Reshaping a minibinder against a zeta toxin domain protein

The surface this binder covers is made of helices. One target helix presents a methionine, a threonine and two alanines, with positively charged arginines alongside, and a leucine and glycine from further along the chain extend the patch. The target is a zeta toxin domain-containing protein from Acetobacteraceae, and the sequence used here may be just one domain of it. The binder is a helical miniprotein of 63 residues.

Target sequence: MTRLLIYAGPNGSGKSSLRVGTSADIEPVDVVIDPDQIARGINPASPRDADREAGRRAIEIFNISLATGKSISLETTLSGHSIIRRITAARMAGYHVELRYIALASVEMNVQRVRARAAGGGHFIEPEAIRRRYIGSLVNLPTVIGLSDRVVISDNSGVMPEPVLEIENGQIVRRGVTMPGWLVSTCPDFCC

Starting binder sequence: EKFDKDFEKYAGDLEKLAKQFLKVFKKKGIKVSEEKVIEALSKLTEKQQKLHYIALQLMLMDN

Predicted starting complex, target first:
């Protein structure tokens, strides 16, 4: 079965680390789509200046991969409507869609982690964009849960990502010991 | 709400529903065969079919 693996969450939540730490040897895919990596390839000196072009290239790569039946791993904030369109297209092409969502207890944690990353030479993102995407990501989460075959949700506020909710075919298959407040607020129907 | 009633026109008719997905995919440059869309829809519950339909139609309004 052809797979679409989506590593999703607000900027600075740990999407790339989760993907690299969990999937390198166990879950190989034909195509890895990482918009931040694409932006760095376009403009190594100032990757943020290439963000719009990187986004367009990510969509193009996705569409080509889908048309040729390639398995895909992609990273996304889950904000905006493009990801919803891509998930639906993948499901209609016969893909198994798995969402791996990762978030932090507060948006200020995201801002601080991106700032620390940028100070160490990583990809800079303006705080206002981080805050906007944080909200947009959480707003989309309930919908995307409904569109996906399997969902694993993690809280990365501590020292390691902690899985707090697993859903398969719309049914909860595992609950963490403690439900984070951001998840209860965003997805109350899954936390009761 | 509006899309809930609109979806009822297609419920139980996988070919008709598949054509609606294909219209949007064509507009967005996404190539998926009608046969694959019909097969995918047949594996979904009607509730899942409706959710994808609504999500797709809302995306058209943002063009």
């Amino acid at each position: 079965m052809t797979r679409l693996l989506i590593y999703a969450g607000p900027n600075g939540s740990g999407k790339s680390s989760l993907r690299v730490g969990t999937s390198a040897d166990i879950e190989p895919v034909d195509v890895v789509i990482d918009p931040d990596q694409i932006a760095r390839g376009i403009n190594p000196a100032s990757p943020r200046d290439a963000d719009r072009e990187a986004g367009r290239r990510a969509i193009e790569i996705f569409n080509i991969s889908l048309a040729t039946g390639k398995s895909i791993s992609l990273e996304t904030t889950l904000s905006g409507h493009s990801i919803i369109r891509r998930i639906t297209a993948a499901r209609m092409a016969g893909y198994h869609v798995e969402l791996r969502y990762i978030a932090l207890a507060s948006v200020e944690m995201n801002v601080q982690r991106v700032r620390a990353r940028a100070a160490g030479g990583g990809h800079f993102i303006e705080p206002e964009a981080i805050r906007r995407r944080y909200i947009g990501s959480l707003v989309n989460l309930p919908t995307v849960i409904g569109l996906s075959d399997r969902v694993v949700i993690s809280d990365n506020s501590g020292v390691m990502p902690e899985p707090v909710l697993e859903i398969e075919n719309g049914q909860i298959v595992r609950r963490g010991v403690t439900m984070p407040g951001w998840l209860v607020s965003t997805c109350p129907d899954f936390c009761c | 709400e509006k899309f809930d009633k609109d979806f009822e026109k297609y419920a139980g008719d996988l070919e008709k529903l598949a054509k609606q997905f294909l219209k949007v995919f064509k507009k967005k440059g996404i190539k998926v065969s009608e046969e694959k869309v019909i097969e995918a829809l047949s594996k979904l519950t009607e509730k899942q079919q409706k959710l994808h339909y609504i999500a797709l139609q809302l995306m058209l309004m943002d063009n």

Every structure described here, and every gain, loss or tie, comes from computation rather than experiment.

In the starting model, the target's M92 is surrounded by binder residues F21 and F25 from helix 2, V37, A40 and L41 from helix 3, and H52 from helix 4. The binder's loop residues I30 and V32 cover target A89 and A93, its L51 lies over target G146 and L147, and its H52 hydrogen-bonds to target T88. Each design below makes one mutation in the parent sequence, meaning the best binder up to that point, and is compared with it.

The first design, M59->S in helix 4, ranks far higher than the starting binder. The methionine rests against the target's R85 alone. Serine, though much smaller, sits against target H81, I84 and R85 and makes a backbone hydrogen bond to R85. One turn back along the helix, binder L56 also comes into contact with target R85 and T88. A likely reading is that the long methionine holds helix 4 away from the surface, while serine lets it settle. S59 goes into the parent sequence.

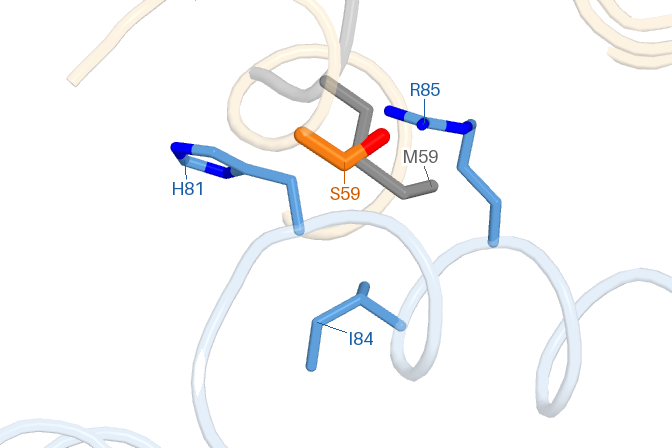
M59->S beside target H81, I84 and R85, with the old side chain in gray, the new one in orange and the target's residues in blue. In every panel, a dashed line is a polar contact in that particular model; a bond that most other predictions lack is treated as absent in the text.

With S59->N, the modelled interaction gets weaker. Asparagine hydrogen-bonds to the target's R85 and to the backbone of H81, which sounds attractive, but it gives up the close fit that serine has against I84 and R85. Since methionine and asparagine both trail serine, small size probably matters more here than the capacity for hydrogen bonding. The parent sequence keeps S59.

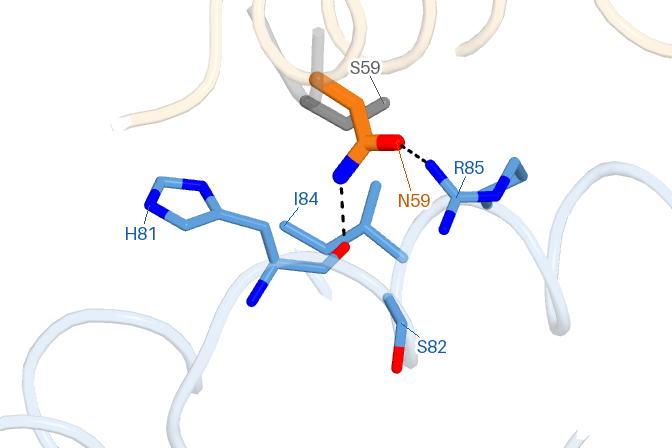
S59->N with target H81, S82, I84 and R85.

K28->Y, in helix 2, is computed to be favorable. The lysine lies against the target's R85, putting two positive charges close together. Tyrosine keeps that contact without the charge, and the residue also makes a backbone hydrogen bond to target N63. Relief of repulsion is a plausible reason for the gain, and an aromatic ring is generally a comfortable neighbor for arginine. Y28 is carried forward alongside S59.

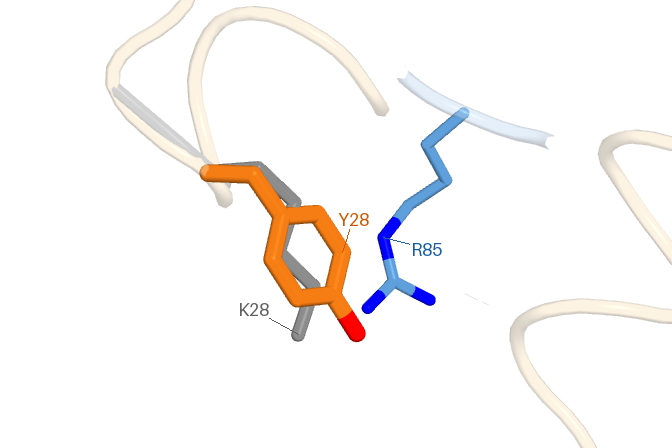
K28->Y next to target R85.

F25->L, also in helix 2, comes out far behind in the prediction. In the parent sequence, the phenylalanine ring spans target T88, A89 and M92. With leucine, the binder can no longer be placed on the target with confidence, so there are no new contacts to trust. Leucine is hydrophobic too, which suggests that this spot needs the size or flat shape of the ring as well. F25 stays.

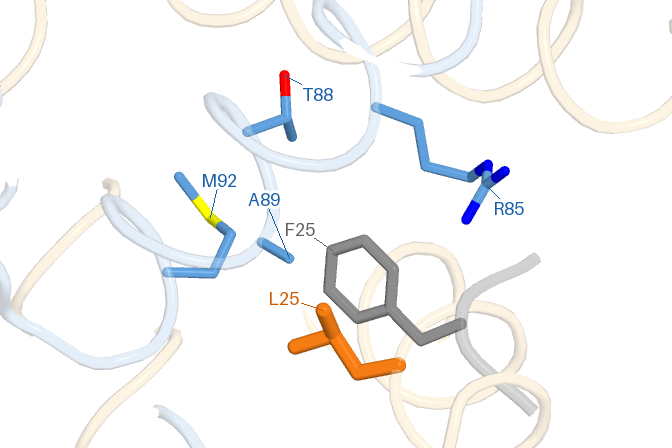
F25->L among target R85, T88, A89 and M92.

In helix 3, V37->Y is expected to hurt a great deal. The valine is part of the nonpolar cluster around the target's M92, and the tyrosine variant has no dependable binding arrangement. Tyrosine brings a much larger side chain and a hydroxyl group into a spot with several close neighbors, so crowding is a reasonable guess at the cause. The mutation is dropped.

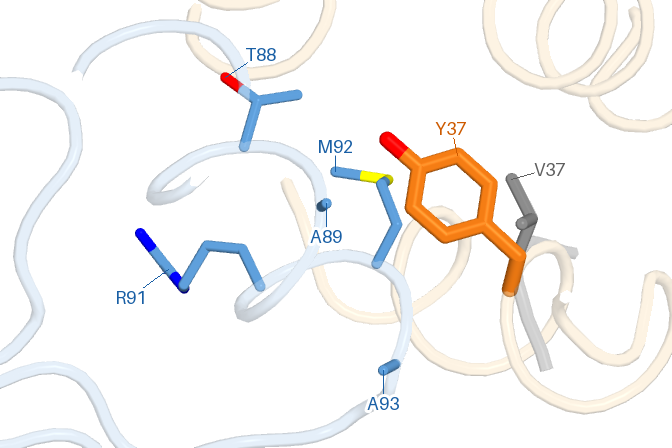
V37->Y, superimposed on the parent sequence's pose, with target T88, A89, R91, M92 and A93.

V37->W, at the same position, ranks far lower than the parent sequence. Again the valine's contact with target M92 gives way to a complex too uncertain to interpret. Tryptophan and tyrosine differ in their polar groups but share a bulk that valine lacks, which strengthens the inference that space is limited here. Valine is retained.

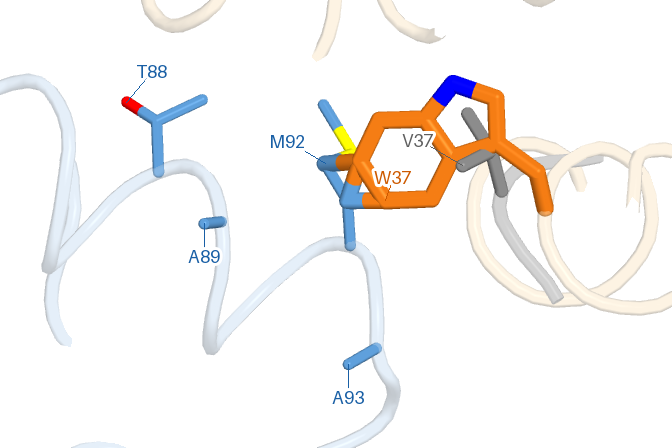
V37->W facing target T88, A89, M92 and A93.

The loop mutation K31->R makes little difference to the prediction. Lysine only grazes the target's A67, and arginine does the same. One long, positive side chain replaces another at the edge of the interface, with little to gain or lose, and the parent sequence is unchanged.

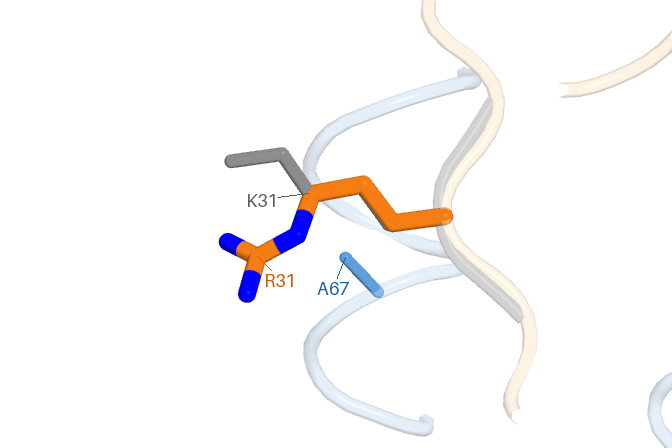
K31->R near target A67.

Near the binder's C-terminus, D62->E is computed to be roughly neutral. Aspartate sits against the target's H81, while glutamate, one carbon longer and with the same charge, makes only a glancing contact. The snugness of this contact seems to count for little. D62 remains.

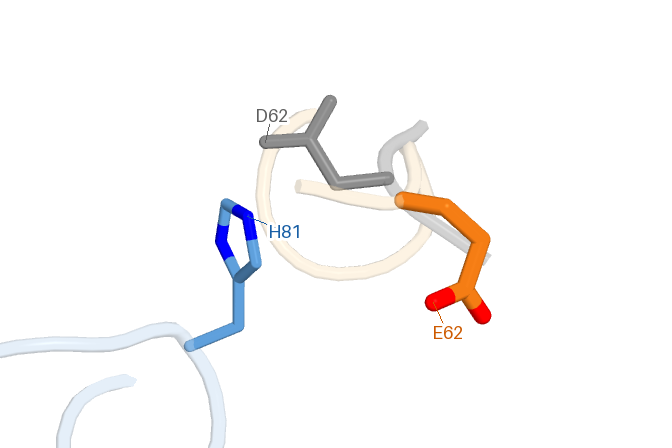
D62->E beside target H81.

Y28->Q comes out level with the parent sequence. Like tyrosine, glutamine lies against target R85 and has the backbone hydrogen bond to target N63. It adds a hydrogen bond to R85, while binder L56 loses touch with target T88. Two quite different neutral side chains therefore do similarly well, which suggests that the earlier gain owes more to removing lysine's charge than to adding a ring. Tyrosine stays in place.

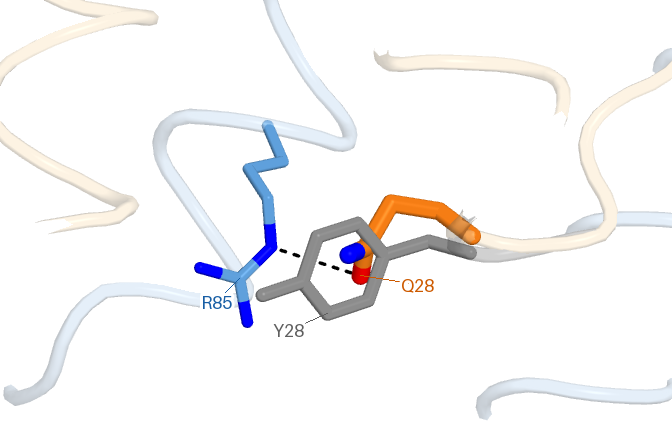
Y28->Q alongside target R85.

With L41->I in helix 3, the modelled interaction hardly changes. Leucine presses against the target's M92, whereas isoleucine, the same size but branched closer to the backbone, just brushes it. The other binder residues around M92 may be enough to absorb this loosening. The mutation is not kept.

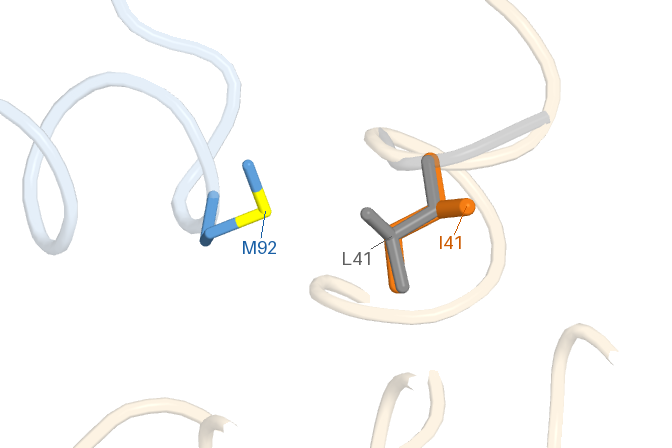
L41->I next to target M92.

K31->F is expected neither to help nor to hurt. Phenylalanine turns the lysine's faint contact with target A67 into a proper one, but the hydrogen bond from binder H52 to target T88 disappears. The two changes might offset each other, or both might be minor. With lysine, arginine and phenylalanine all faring alike, position 31 looks tolerant, and it remains lysine.

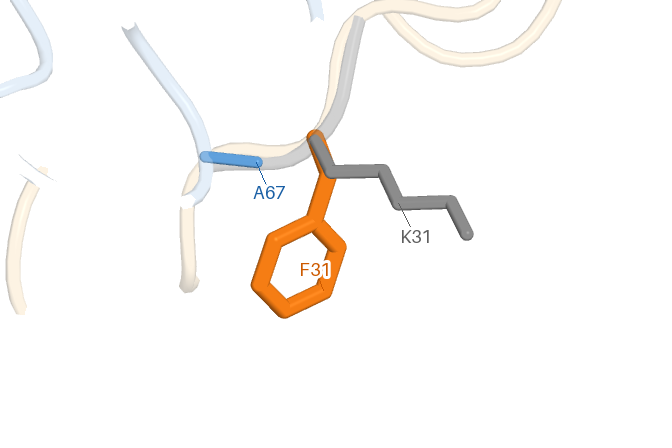
K31->F by target A67.

F25->E is computed to be strongly unfavorable. The ring's contacts with target T88, A89 and M92 are not replaced by anything the model can settle on, as the whole placement becomes uncertain. Putting a carboxylate against a mostly nonpolar patch is generally costly. But uncharged leucine also falls far behind here, so the simplest shared explanation is loss of the broad aromatic side chain. The parent sequence holds on to F25.

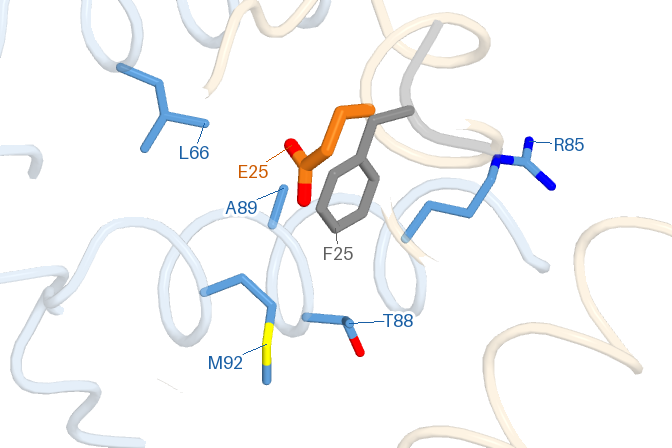
F25->E, overlaid on the parent sequence's pose, with target L66, R85, T88, A89 and M92.

L58->H, in helix 4, ranks about even with the parent sequence. Both side chains have only a marginal contact with the target's H81. Elsewhere, the hydrogen bonds from binder Y28 to target N63 and from binder H52 to target T88 drop out at no clear cost, a hint that neither is essential. L58 is left as it is.

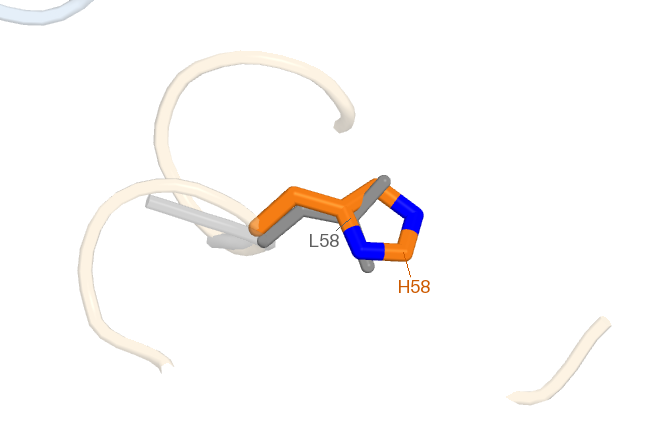
L58->H, with no target residue near enough to be shown.

The design with A55->L comes out behind in the prediction. Alanine, in helix 4, sits against the target's L147, and leucine keeps that contact while reaching T143 as well. A turn further on, however, binder S59 gains a hydrogen bond to target R85 and loses its contact with I84, much as asparagine does at that position. The larger side chain may shift helix 4 out of its close fit, so touching more of the target is no guarantee of a gain. Alanine stays.

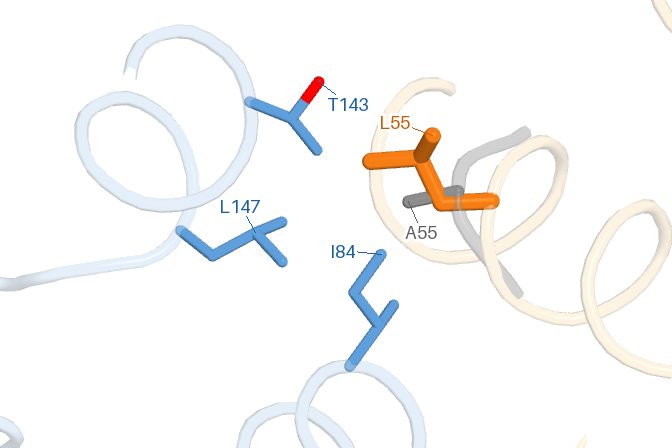
A55->L among target I84, T143 and L147.

For the loop mutation L44->F, the computed effect is close to nil. Leucine skims target R91 and M92, and phenylalanine makes fuller contact with both. Meanwhile binder H52 loses its hold on target T88, hydrogen bond included, and the bond from binder Y28 to target N63 goes too. The ring seems to redistribute contact without improving the fit, and it is not adopted.

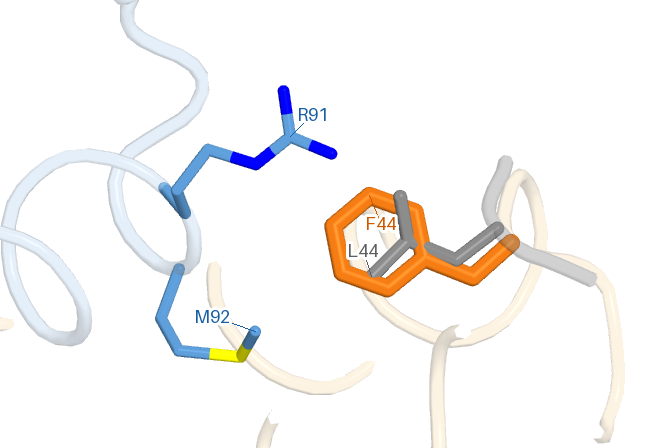
L44->F beside target R91 and M92.

L51->V, in helix 4, leaves the modelled interaction about as strong as before. Leucine covers target G146 and L147, while the shorter valine reaches only G146. Binder H52 again parts from target T88, and binder Y28 loses its bond to target N63. The contacts alone do not explain why these losses cost so little. The parent sequence keeps L51.

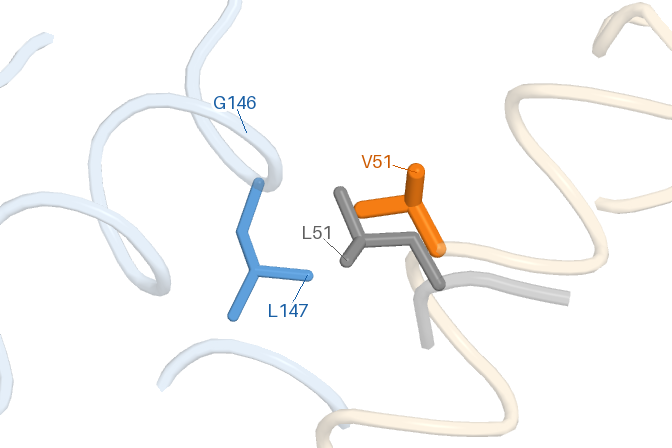
L51->V over target G146 and L147.

L60->D, in helix 4, ranks higher than the parent sequence. The leucine has no consistent contact with the target, and aspartate comes just within reach of target R85, while the hydrogen bond from binder H52 to target T88 is lost. Such a light touch does not explain much by itself. Attraction between the negative aspartate and the positive arginine is a plausible contributor, since charges act over a distance, although no salt bridge is seen. D60 is kept.

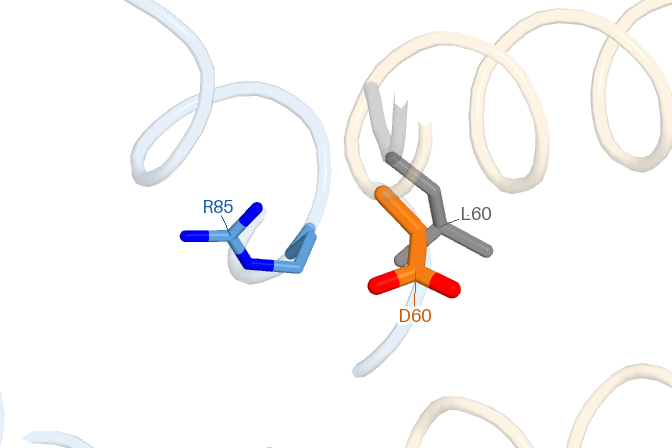
L60->D near target R85.

The best design overall combines M59->S, K28->Y and L60->D. It ranks far higher than the starting binder, and its interface is predicted with confidence.

Final binder sequence: EKFDKDFEKYAGDLEKLAKQFLKVFKKYGIKVSEEKVIEALSKLTEKQQKLHYIALQLSDMDN

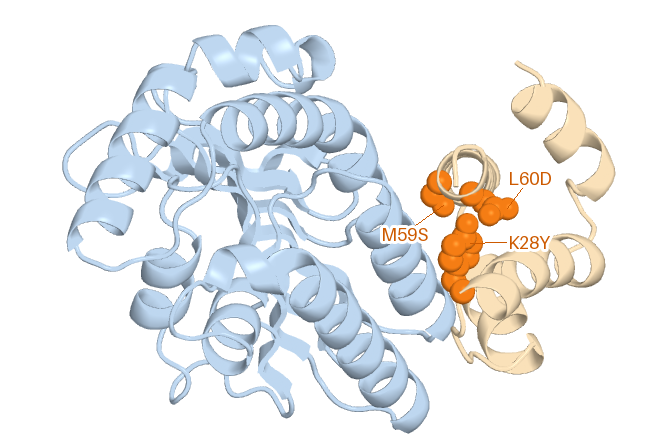
The final complex, with the target in pale blue, the binder in pale orange and the side chains that differ from the start as orange spheres.

On this target, the predictions favor a well-fitted nonpolar cover over M92 and its neighbors T88, A89 and A93. The binder supplies it with F21, F25, I30, V32, V37, A40 and L41, with H52 bridging to target R91 and L147. Of those tested, position 25 wants its phenylalanine ring and position 37 a compact side chain like valine, while position 41 accepts isoleucine. Helix 4 does best with small residues facing the target: alanine at 55 against L147, and serine at 59 against H81, I84 and R85, with binder L56 resting on R85 and T88.

Around the target's R85, where all three retained mutations lie, the predictions favor a neutral residue such as tyrosine or glutamine at binder position 28 and aspartate at 60. They argue against lysine at 28, leucine or glutamate at 25, bulky aromatics at 37, and larger side chains at 55 or 59. Binder positions 31, 44, 51, 58 and 62 tolerate the changes tried but gain nothing clear from them. Overall, the predictions favor close fit and compatible charge over extra hydrogen bonds.